Mutating a minibinder against a Pseudomonas lipoprotein

Our target is a lipoprotein from Pseudomonas.

Target sequence: MLKKMSSLFCLVLFAFALSGCGDDKGQEFVGRWTGENKTRMGKPTYVMDISKDGEVFHINLETTADIVGYGKMKKDLQRLEAKAESDSVLSMAGGLATMRLEGKVIHFDGTTYSRSK

Starting binder: NQRVPYLAYRMKQLIVDAHYAKAEGDEDILRRAAEEFERQARLHRRYAENEDELEELRSLEDMMRRILHN

Backbone model:
């Protein structure tokens, strides 16, 4: 009797091998990223949560700053969309902006972001 | 609308810059923030697709105006 569990492992491994299609451009952008820009007024801090849904990237950009005139210290949330131009570049806002991954950091809008948990 | 959310984000940042520049009496930073804000506002108006987006633009413009007139 050669009916061991080994055959099931092979089938499972082959199923996972099929997930590597050619639509994974920009996958390294996916995740949570934090940044701050000490050269801007209000010393804003940023959190970007980037997710991918098909070819569209969704960016939840949270800004925390002293937003006087709006009212005191606030968190502001903006939802942005992007598409991958390459593994290292997202085109955003219909081409008005780009986001670039360089090594372990993202460059966006004059701020450098590092991956967080 | 892909463009308007990004433009609103930029305009909010410029409102914060202008507020701090006004409070500190930094006329150069205030002038630059106001000029860049107007450029972004023109684009926002150009790309706005509905009344809610136009109302957002008016609200942002009102905020900047209050800073500049105080």
């Amino acid at each position: 009797m050669l009916k061991k569990m080994s055959s099931l492992f092979c089938l499972v491994l082959f199923a996972f091998a099929l997930s590597g299609c050619g639509d994974d451009k920009g996958q390294e952008f996916v995740g949570r990223w934090t940044g701050e820009n000490k050269t801007r007024m209000g010393k804003p801090t940023y959190v970007m949560d980037i997710s991918k849904d098909g070819e569209v990237f969704h960016i939840n950009l949270e800004t925390t700053a002293d937003i006087v005139g709006y009212g005191k210290m606030k968190k502001d949330l903006q939802r942005l969309e992007a598409k991958a131009e390459s593994d290292s570049v997202l085109s955003m806002a219909g081409g008005l902006a780009t986001m670039r991954l360089e090594g372990k950091v993202i460059h966006f809008d004059g701020t450098t972001y590092s991956r967080s948990k | 609308n892909q463009r308007v959310p990004y433009l609103a984000y930029r305009m909010k940042q410029l409102i914060v810059d202008a507020h701090y520049a006004k409070a500190e009496g930094d006329e150069d930073i205030l002038r630059r923030a106001a000029e860049e804000f107007e450029r972004q506002a023109r684009l926002h108006r150009r790309y706005a697709e509905n009344e809610d987006e136009l109302e957002e633009l008016r609200s942002l413009e009102d905020m900047m105006r209050r800073i500049l007139h105080n």

Nothing here has been measured: the structures and the effects on binding are all computed predictions.

Mutant 1. We begin with Arg3Leu+Pro5Glu, in the binder's first helix. Arg3 rests against target Leu96, and the backbone of Pro5 hydrogen-bonds to target Gln78. In the prediction, the pair appears to compromise binding. Leu3 still meets Leu96, while Glu5 lies against target Gln78 and Leu80 and bonds to the Arg79 backbone. The original hydrogen bond is gone, and binder Gln2 shifts from target Ala93 toward Leu80 and Glu81, so this end may be seated less well. The starting design remains the parent, the best so far, on which we build.

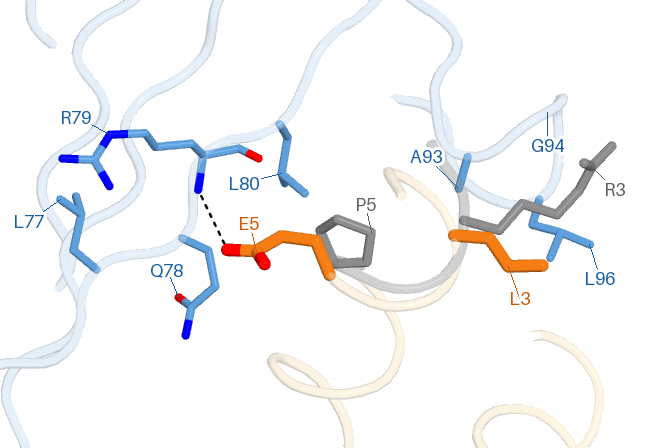
Arg3Leu+Pro5Glu, with old side chains in gray, new ones in orange, and target residues including Gln78, Arg79, Leu80 and Leu96 in blue. Here and below, any dashes link polar atoms that lie close in one sampled model; a bond that most other predictions lack is treated as absent in the text.

Mutant 2. Tyr20Lys, farther along that helix, replaces a ring touching target Met41, Gly42 and Asp66. If it is introduced, the computed verdict is impaired binding, so we keep the parent. The lysine lies against target Thr39 and Met41, and binder Tyr9 loses its hydrogen bond to target Asp109. A positive charge may be unwelcome beside the target's greasy Met41 and positive Arg40.

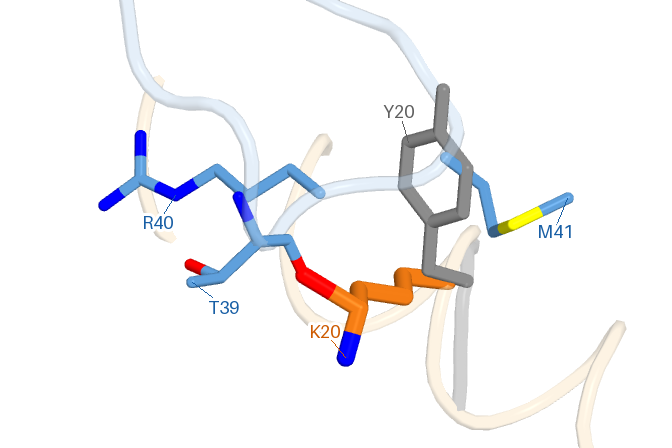
Tyr20Lys near target Thr39, Arg40 and Met41, with the old binder laid onto the new pose.

Mutant 3. Tyr6Phe+Tyr9Leu changes neighboring turns of the first helix. Tyr6 touches target Ala93, Leu96, Ala97 and Phe108; Tyr9 touches target Leu61 and Phe108 and bonds to Asp109. With both mutations present, the binder's hold is predicted to loosen greatly, and the parent stays. The model cannot place this mutant reliably, so we have no new contacts to read and cannot divide the blame.

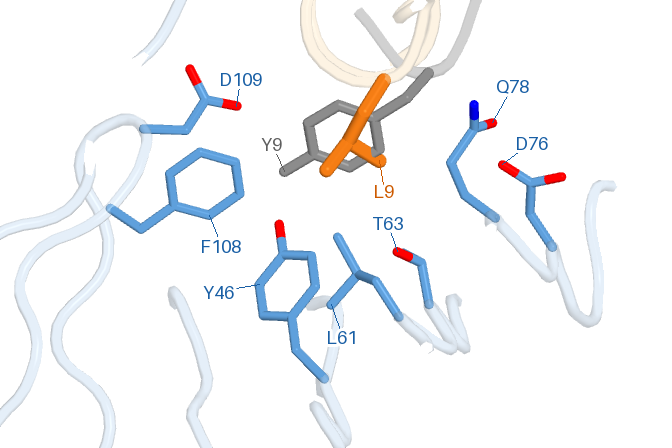
Tyr9Leu with target Leu61, Gln78, Phe108 and Asp109.

Mutant 4. Ile15Asp puts a charge at a first-helix position that only grazes target Tyr70. In this model, it appears to leave the binder no better or worse at binding. The aspartate finds no lasting partner on the target, suggesting that this position contributes little to the interface. We do not carry it forward.

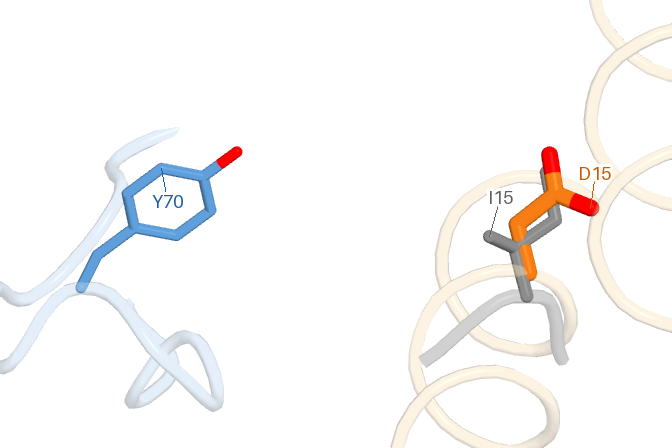
Ile15Asp beside target Tyr70.

Mutant 5. His19Gly removes a first-helix side chain that leans on target Val68. With this change, predicted affinity increases, and we have a new parent. Gly19 hardly reaches Val68, but binder Tyr20 now settles against it. Glycine usually costs a helix some stability, so I infer that clearing room beside this part of the target outweighs that cost.

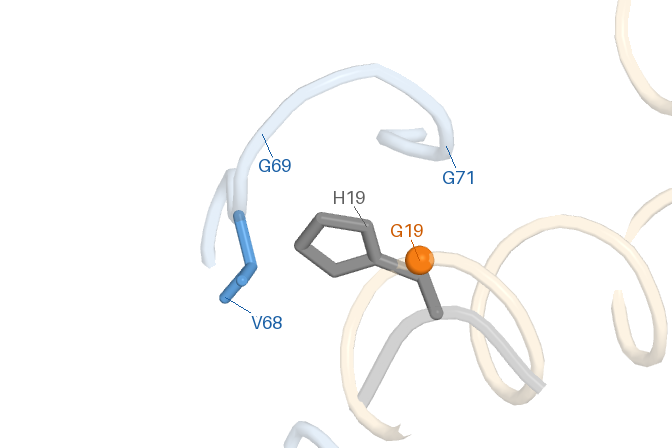
His19Gly with target Val68, Gly69 and Gly71.

Mutant 6. Tyr6Leu replaces the ring on target Ala93, Leu96, Ala97 and Phe108, which in this parent also hydrogen-bonds to Asp109. By the calculation, it appears to boost binding, and we keep it. Leu6 retains Ala93, Leu96 and Ala97, while binder Tyr9 lets go of target Phe108 and Asp109. A compact hydrophobic side chain probably suits this nonpolar patch. Since position 6 does not need tyrosine, suspicion in mutant 3 leans toward Tyr9Leu.

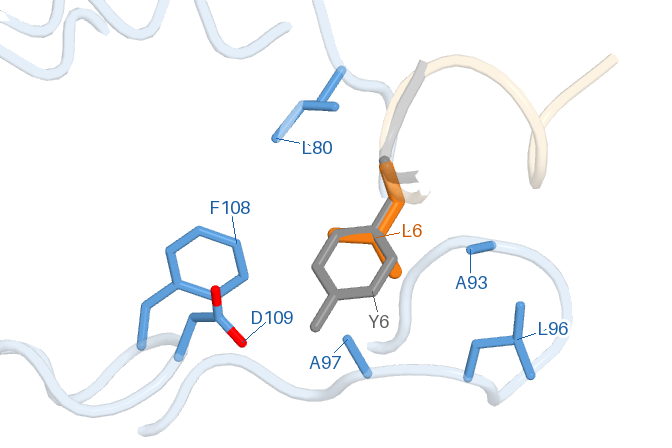
Tyr6Leu with target Ala93, Leu96, Ala97, Phe108 and Asp109.

Mutant 7. Lys12Arg alters a residue in the middle of the first helix that forms a salt bridge with target Asp76 and a hydrogen bond with Gln78. If we make the swap, the modelled verdict is weaker binding, so lysine stays. Arginine preserves the salt bridge, but neither it nor binder Pro5 now bonds to Gln78. Charge alone seems insufficient: the broader arginine tip may upset the geometry along this target strand.

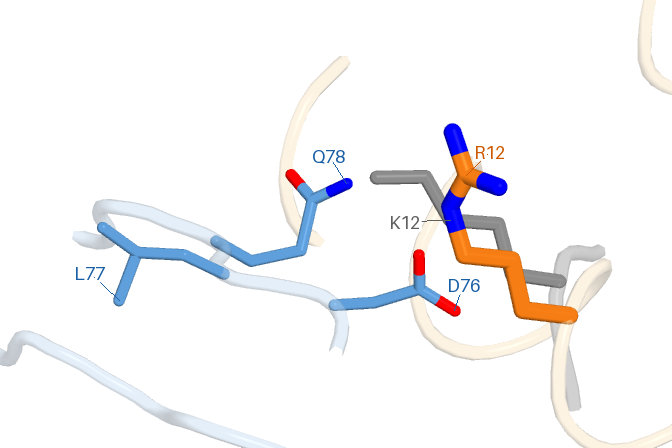
Lys12Arg with target Asp76, Leu77 and Gln78.

Mutant 8. Tyr20Ala+Arg66Gly trims a ring now touching target Met41, Gly42 and Val68, along with a third-helix residue that has no regular target contact. Provided both are present, the binder's hold is expected to tighten, and this becomes the parent. Ala20 keeps Met41, and Gly66 stays out of contact. Binder Ala23 and Glu24 reach target Val68 and Met41 respectively, while binder Gln13 stops leaning on target Arg40 and bonds to Thr63. A small residue at 20 may let the helix settle closer, although neither mutation is tested alone.

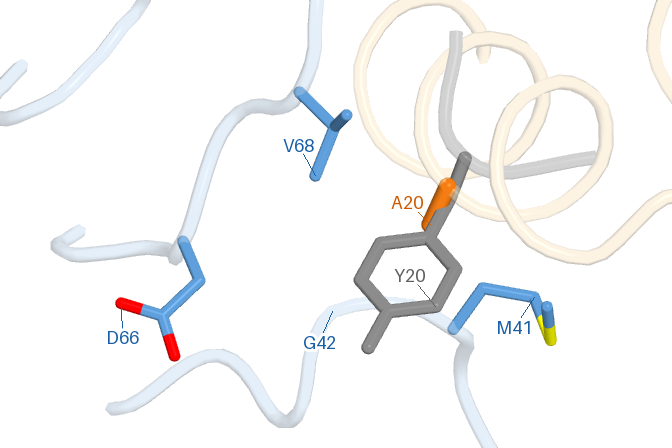
Tyr20Ala with target Met41, Gly42, Asp66 and Val68.

Mutant 9. Tyr9Gln replaces the ring lying across target Leu61 and Gln78. In this model, it appears to leave the binder worse at binding, and the parent stands. Gln9 touches the same residues and takes over the hydrogen bond to target Thr63 from binder Gln13. Meanwhile, binder Pro5 loses its bond to Gln78, and binder Leu6 slips off target Ala97. A broad, rigid ring probably steadies the helix on the target's strands better than a flexible amide does.

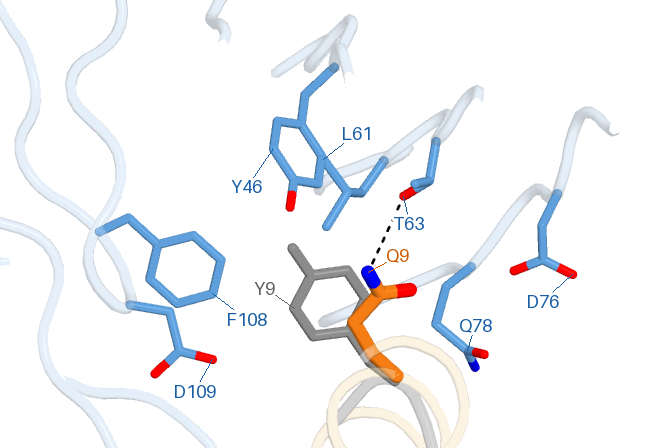
Tyr9Gln with target Leu61, Thr63 and Gln78.

Mutant 10. Leu14Phe+Val16Ile+Lys22Leu lies entirely in the first helix. Val16 touches target Met73, while Leu14 and Lys22 merely brush target Arg40 and Tyr70 respectively. With these together, computed affinity rises, and all three enter the parent. Ile16 rests on target Ala65, Phe14 still only skims Arg40, and Leu22 has no persistent contact. The slightly larger hydrophobic side chain at 16 may fill its space better, but we cannot separate the contributions.

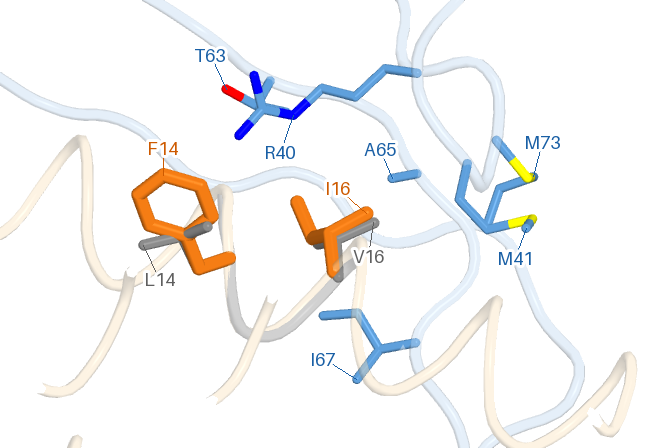
Leu14Phe+Val16Ile with target Arg40, Ala65, Ile67 and Met73.

Mutant 11. Ala21Val enlarges a first-helix residue that just reaches target Met41. According to the prediction, it appears to compromise binding severely, so we keep alanine. Val21 presses against Met41, and binder Tyr9 gains contact with target Asp109. Those gains do not explain the loss. Perhaps the branched valine, a poorer helix former, crowds Met41 or strains the binder's fold.

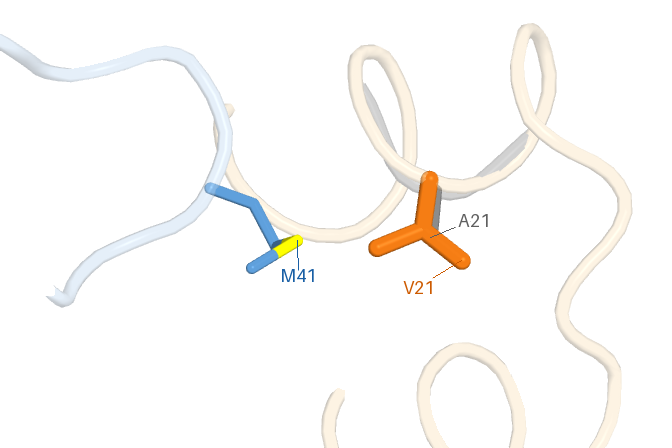
Ala21Val beside target Met41.

Mutant 12. In Asn1Asp+Phe14Leu+Gly19Arg, the terminal Asn1 and helical Gly19 start without stable target contacts, and Phe14 grazes target Arg40. If these are introduced, the predicted verdict is impairment, and the parent is unchanged. None of the new residues engages the target steadily. Binder Tyr9 gains target Asp109, but binder Gln2 loses target Ala93 and its bond to the Gly94 backbone. The disturbed terminus or renewed bulk at 19 could be responsible.

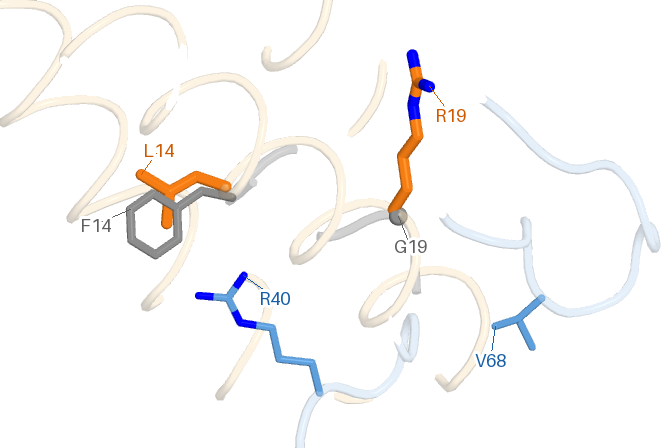
Phe14Leu+Gly19Arg with target Arg40 and Val68.

Mutant 13. Pro5Glu+Tyr9Gln changes the proline whose backbone bonds to target Gln78 and the ring now covering target Leu61, Gln78 and Phe108. With both present, the modelled hold loosens drastically, and we keep neither. No dependable arrangement of the complex emerges. Mutants 1 and 9 each lose that backbone bond, so the combination may unseat this end of the helix.

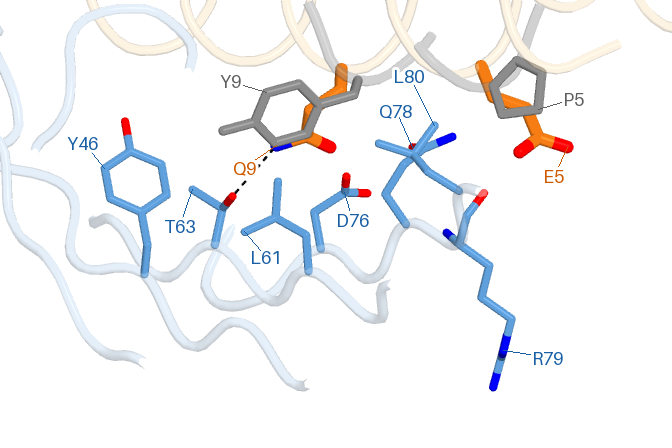
Pro5Glu+Tyr9Gln with target Leu61, Gln78, Arg79 and Leu80.

Mutant 14. Ile29Met takes us to the second helix, where the isoleucine touches target Met41. In this model, the binder appears to bind about as well as before. Met29 keeps that contact, and binder Ala21 also meets Met41. Either hydrophobic side chain seems adequate here, and the parent retains isoleucine.

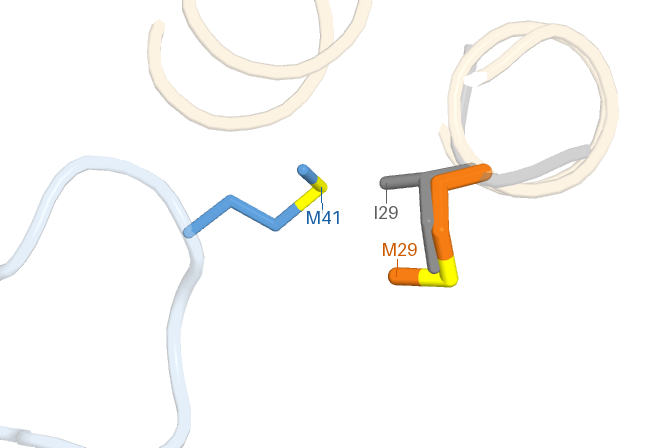
Ile29Met beside target Met41.

Mutant 15. Lys12Asn+Ile16Trp+Asp17Trp changes the middle of the first helix. Lys12 bonds to target Asp76 and Gln78, Ile16 sits on target Ala65, and Asp17 forms a salt bridge with target Arg40. In this case, predicted affinity falls steeply, and the parent stays. There is no trustworthy bound structure to inspect. Removing both charges while inserting bulky rings plausibly spoils both charge pairing and fit.

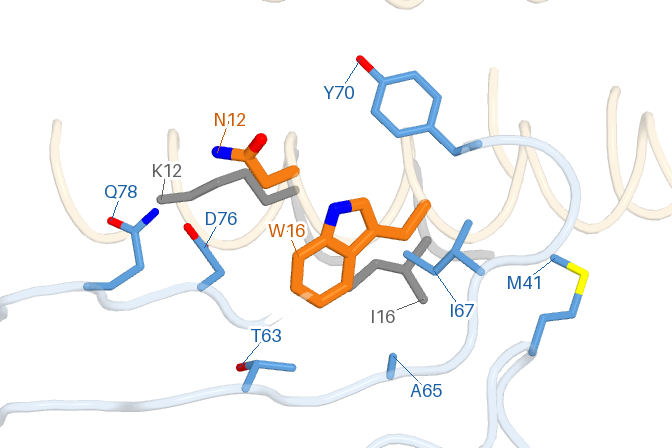
Lys12Asn+Ile16Trp with target Ala65, Ile67, Asp76 and Gln78.

Mutant 16. Glu24Asp shortens an acidic side chain late in the first helix, in glancing contact with target Met41. By the calculation, it appears neutral for binding, and we stay with glutamate. Asp24 lies more fully against Met41, but a charged group probably gains little from a nonpolar neighbor.

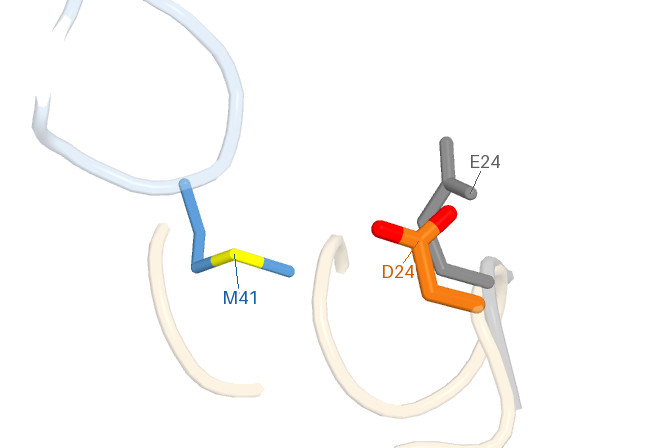
Glu24Asp beside target Met41.

Mutant 17. Tyr9Ile+Gln13Tyr replaces the ring on target Leu61, Gln78 and Phe108, and the amide that hydrogen-bonds to target Tyr46 and Thr63. If both are introduced, the computed verdict is poorer binding, so the parent remains. Ile9 trades Phe108 for target Leu80. Tyr13 touches target Arg40, Tyr46 and Asp109 and bonds to Asp109, but the glutamine's hydrogen bonds disappear, as does the bond from binder Pro5 to Gln78. The new contacts apparently fail to compensate, though either mutation could be at fault.

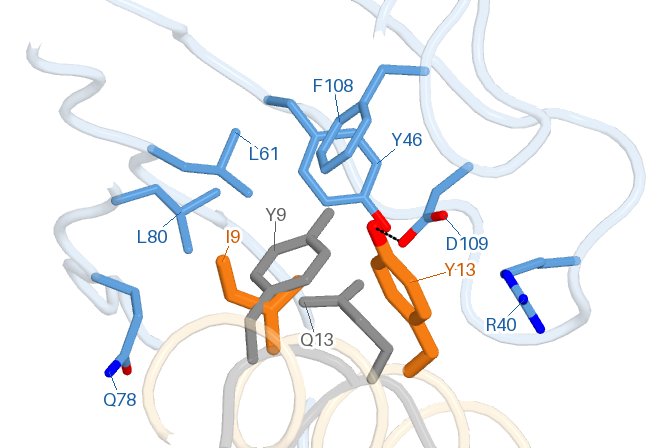
Tyr9Ile+Gln13Tyr with target Arg40, Tyr46, Leu61, Leu80 and Asp109.

The best design overall is mutant 10, which carries Tyr6Leu+Leu14Phe+Val16Ile+His19Gly+Tyr20Ala+Lys22Leu+Arg66Gly. It is predicted to bind far better than the starting binder, and its interface is modelled with confidence.

Final binder: NQRVPLLAYRMKQFIIDAGAALAEGDEDILRRAAEEFERQARLHRRYAENEDELEELRSLEDMMRGILHN

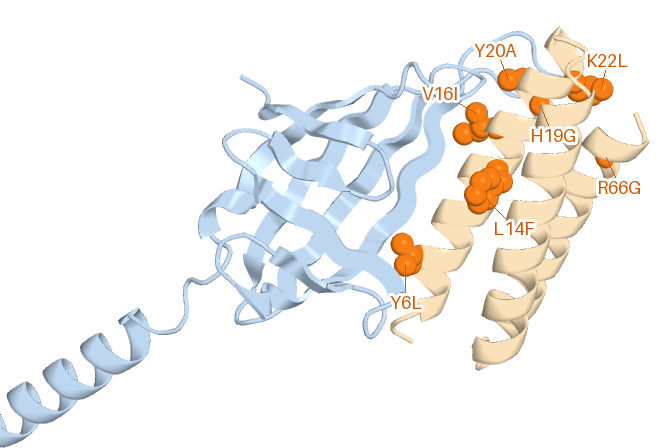
The final complex, with the target in pale blue, the binder in pale orange, and side chains that differ from the start as orange spheres.

So what does this target want? The predictions favor an interface carried mainly by the binder's first helix. Near its start, they favor leucine at 6 on the nonpolar patch of target Ala93, Leu96, Ala97 and Phe108, with binder Gln2 and Arg3 alongside. They also favor keeping Pro5, whose backbone bonds to target Gln78, and the Tyr9 ring over target Leu61, Gln78 and Phe108.

In the middle, the favored design pairs polar side chains precisely: binder Arg10 with target Asp109, Lys12 with target Asp76 and Gln78, Gln13 with target Tyr46 and Thr63, and Asp17 with target Arg40. It places medium hydrophobic residues at 16, against target Ala65, and at 29, against target Met41. Positions 19 to 21 are small, with glycine followed by two alanines, although the support for Ile16 and Ala20 comes from combined mutations.

The predictions argue against replacing Tyr9, against even arginine at 12, and against lysine at 20 or valine at 21. They also disfavor the combinations that put glutamate at 5 or remove the central salt bridges while adding tryptophans. Extra contact alone earns no predicted benefit here, and at positions 6 and 19 the smaller side chain does better.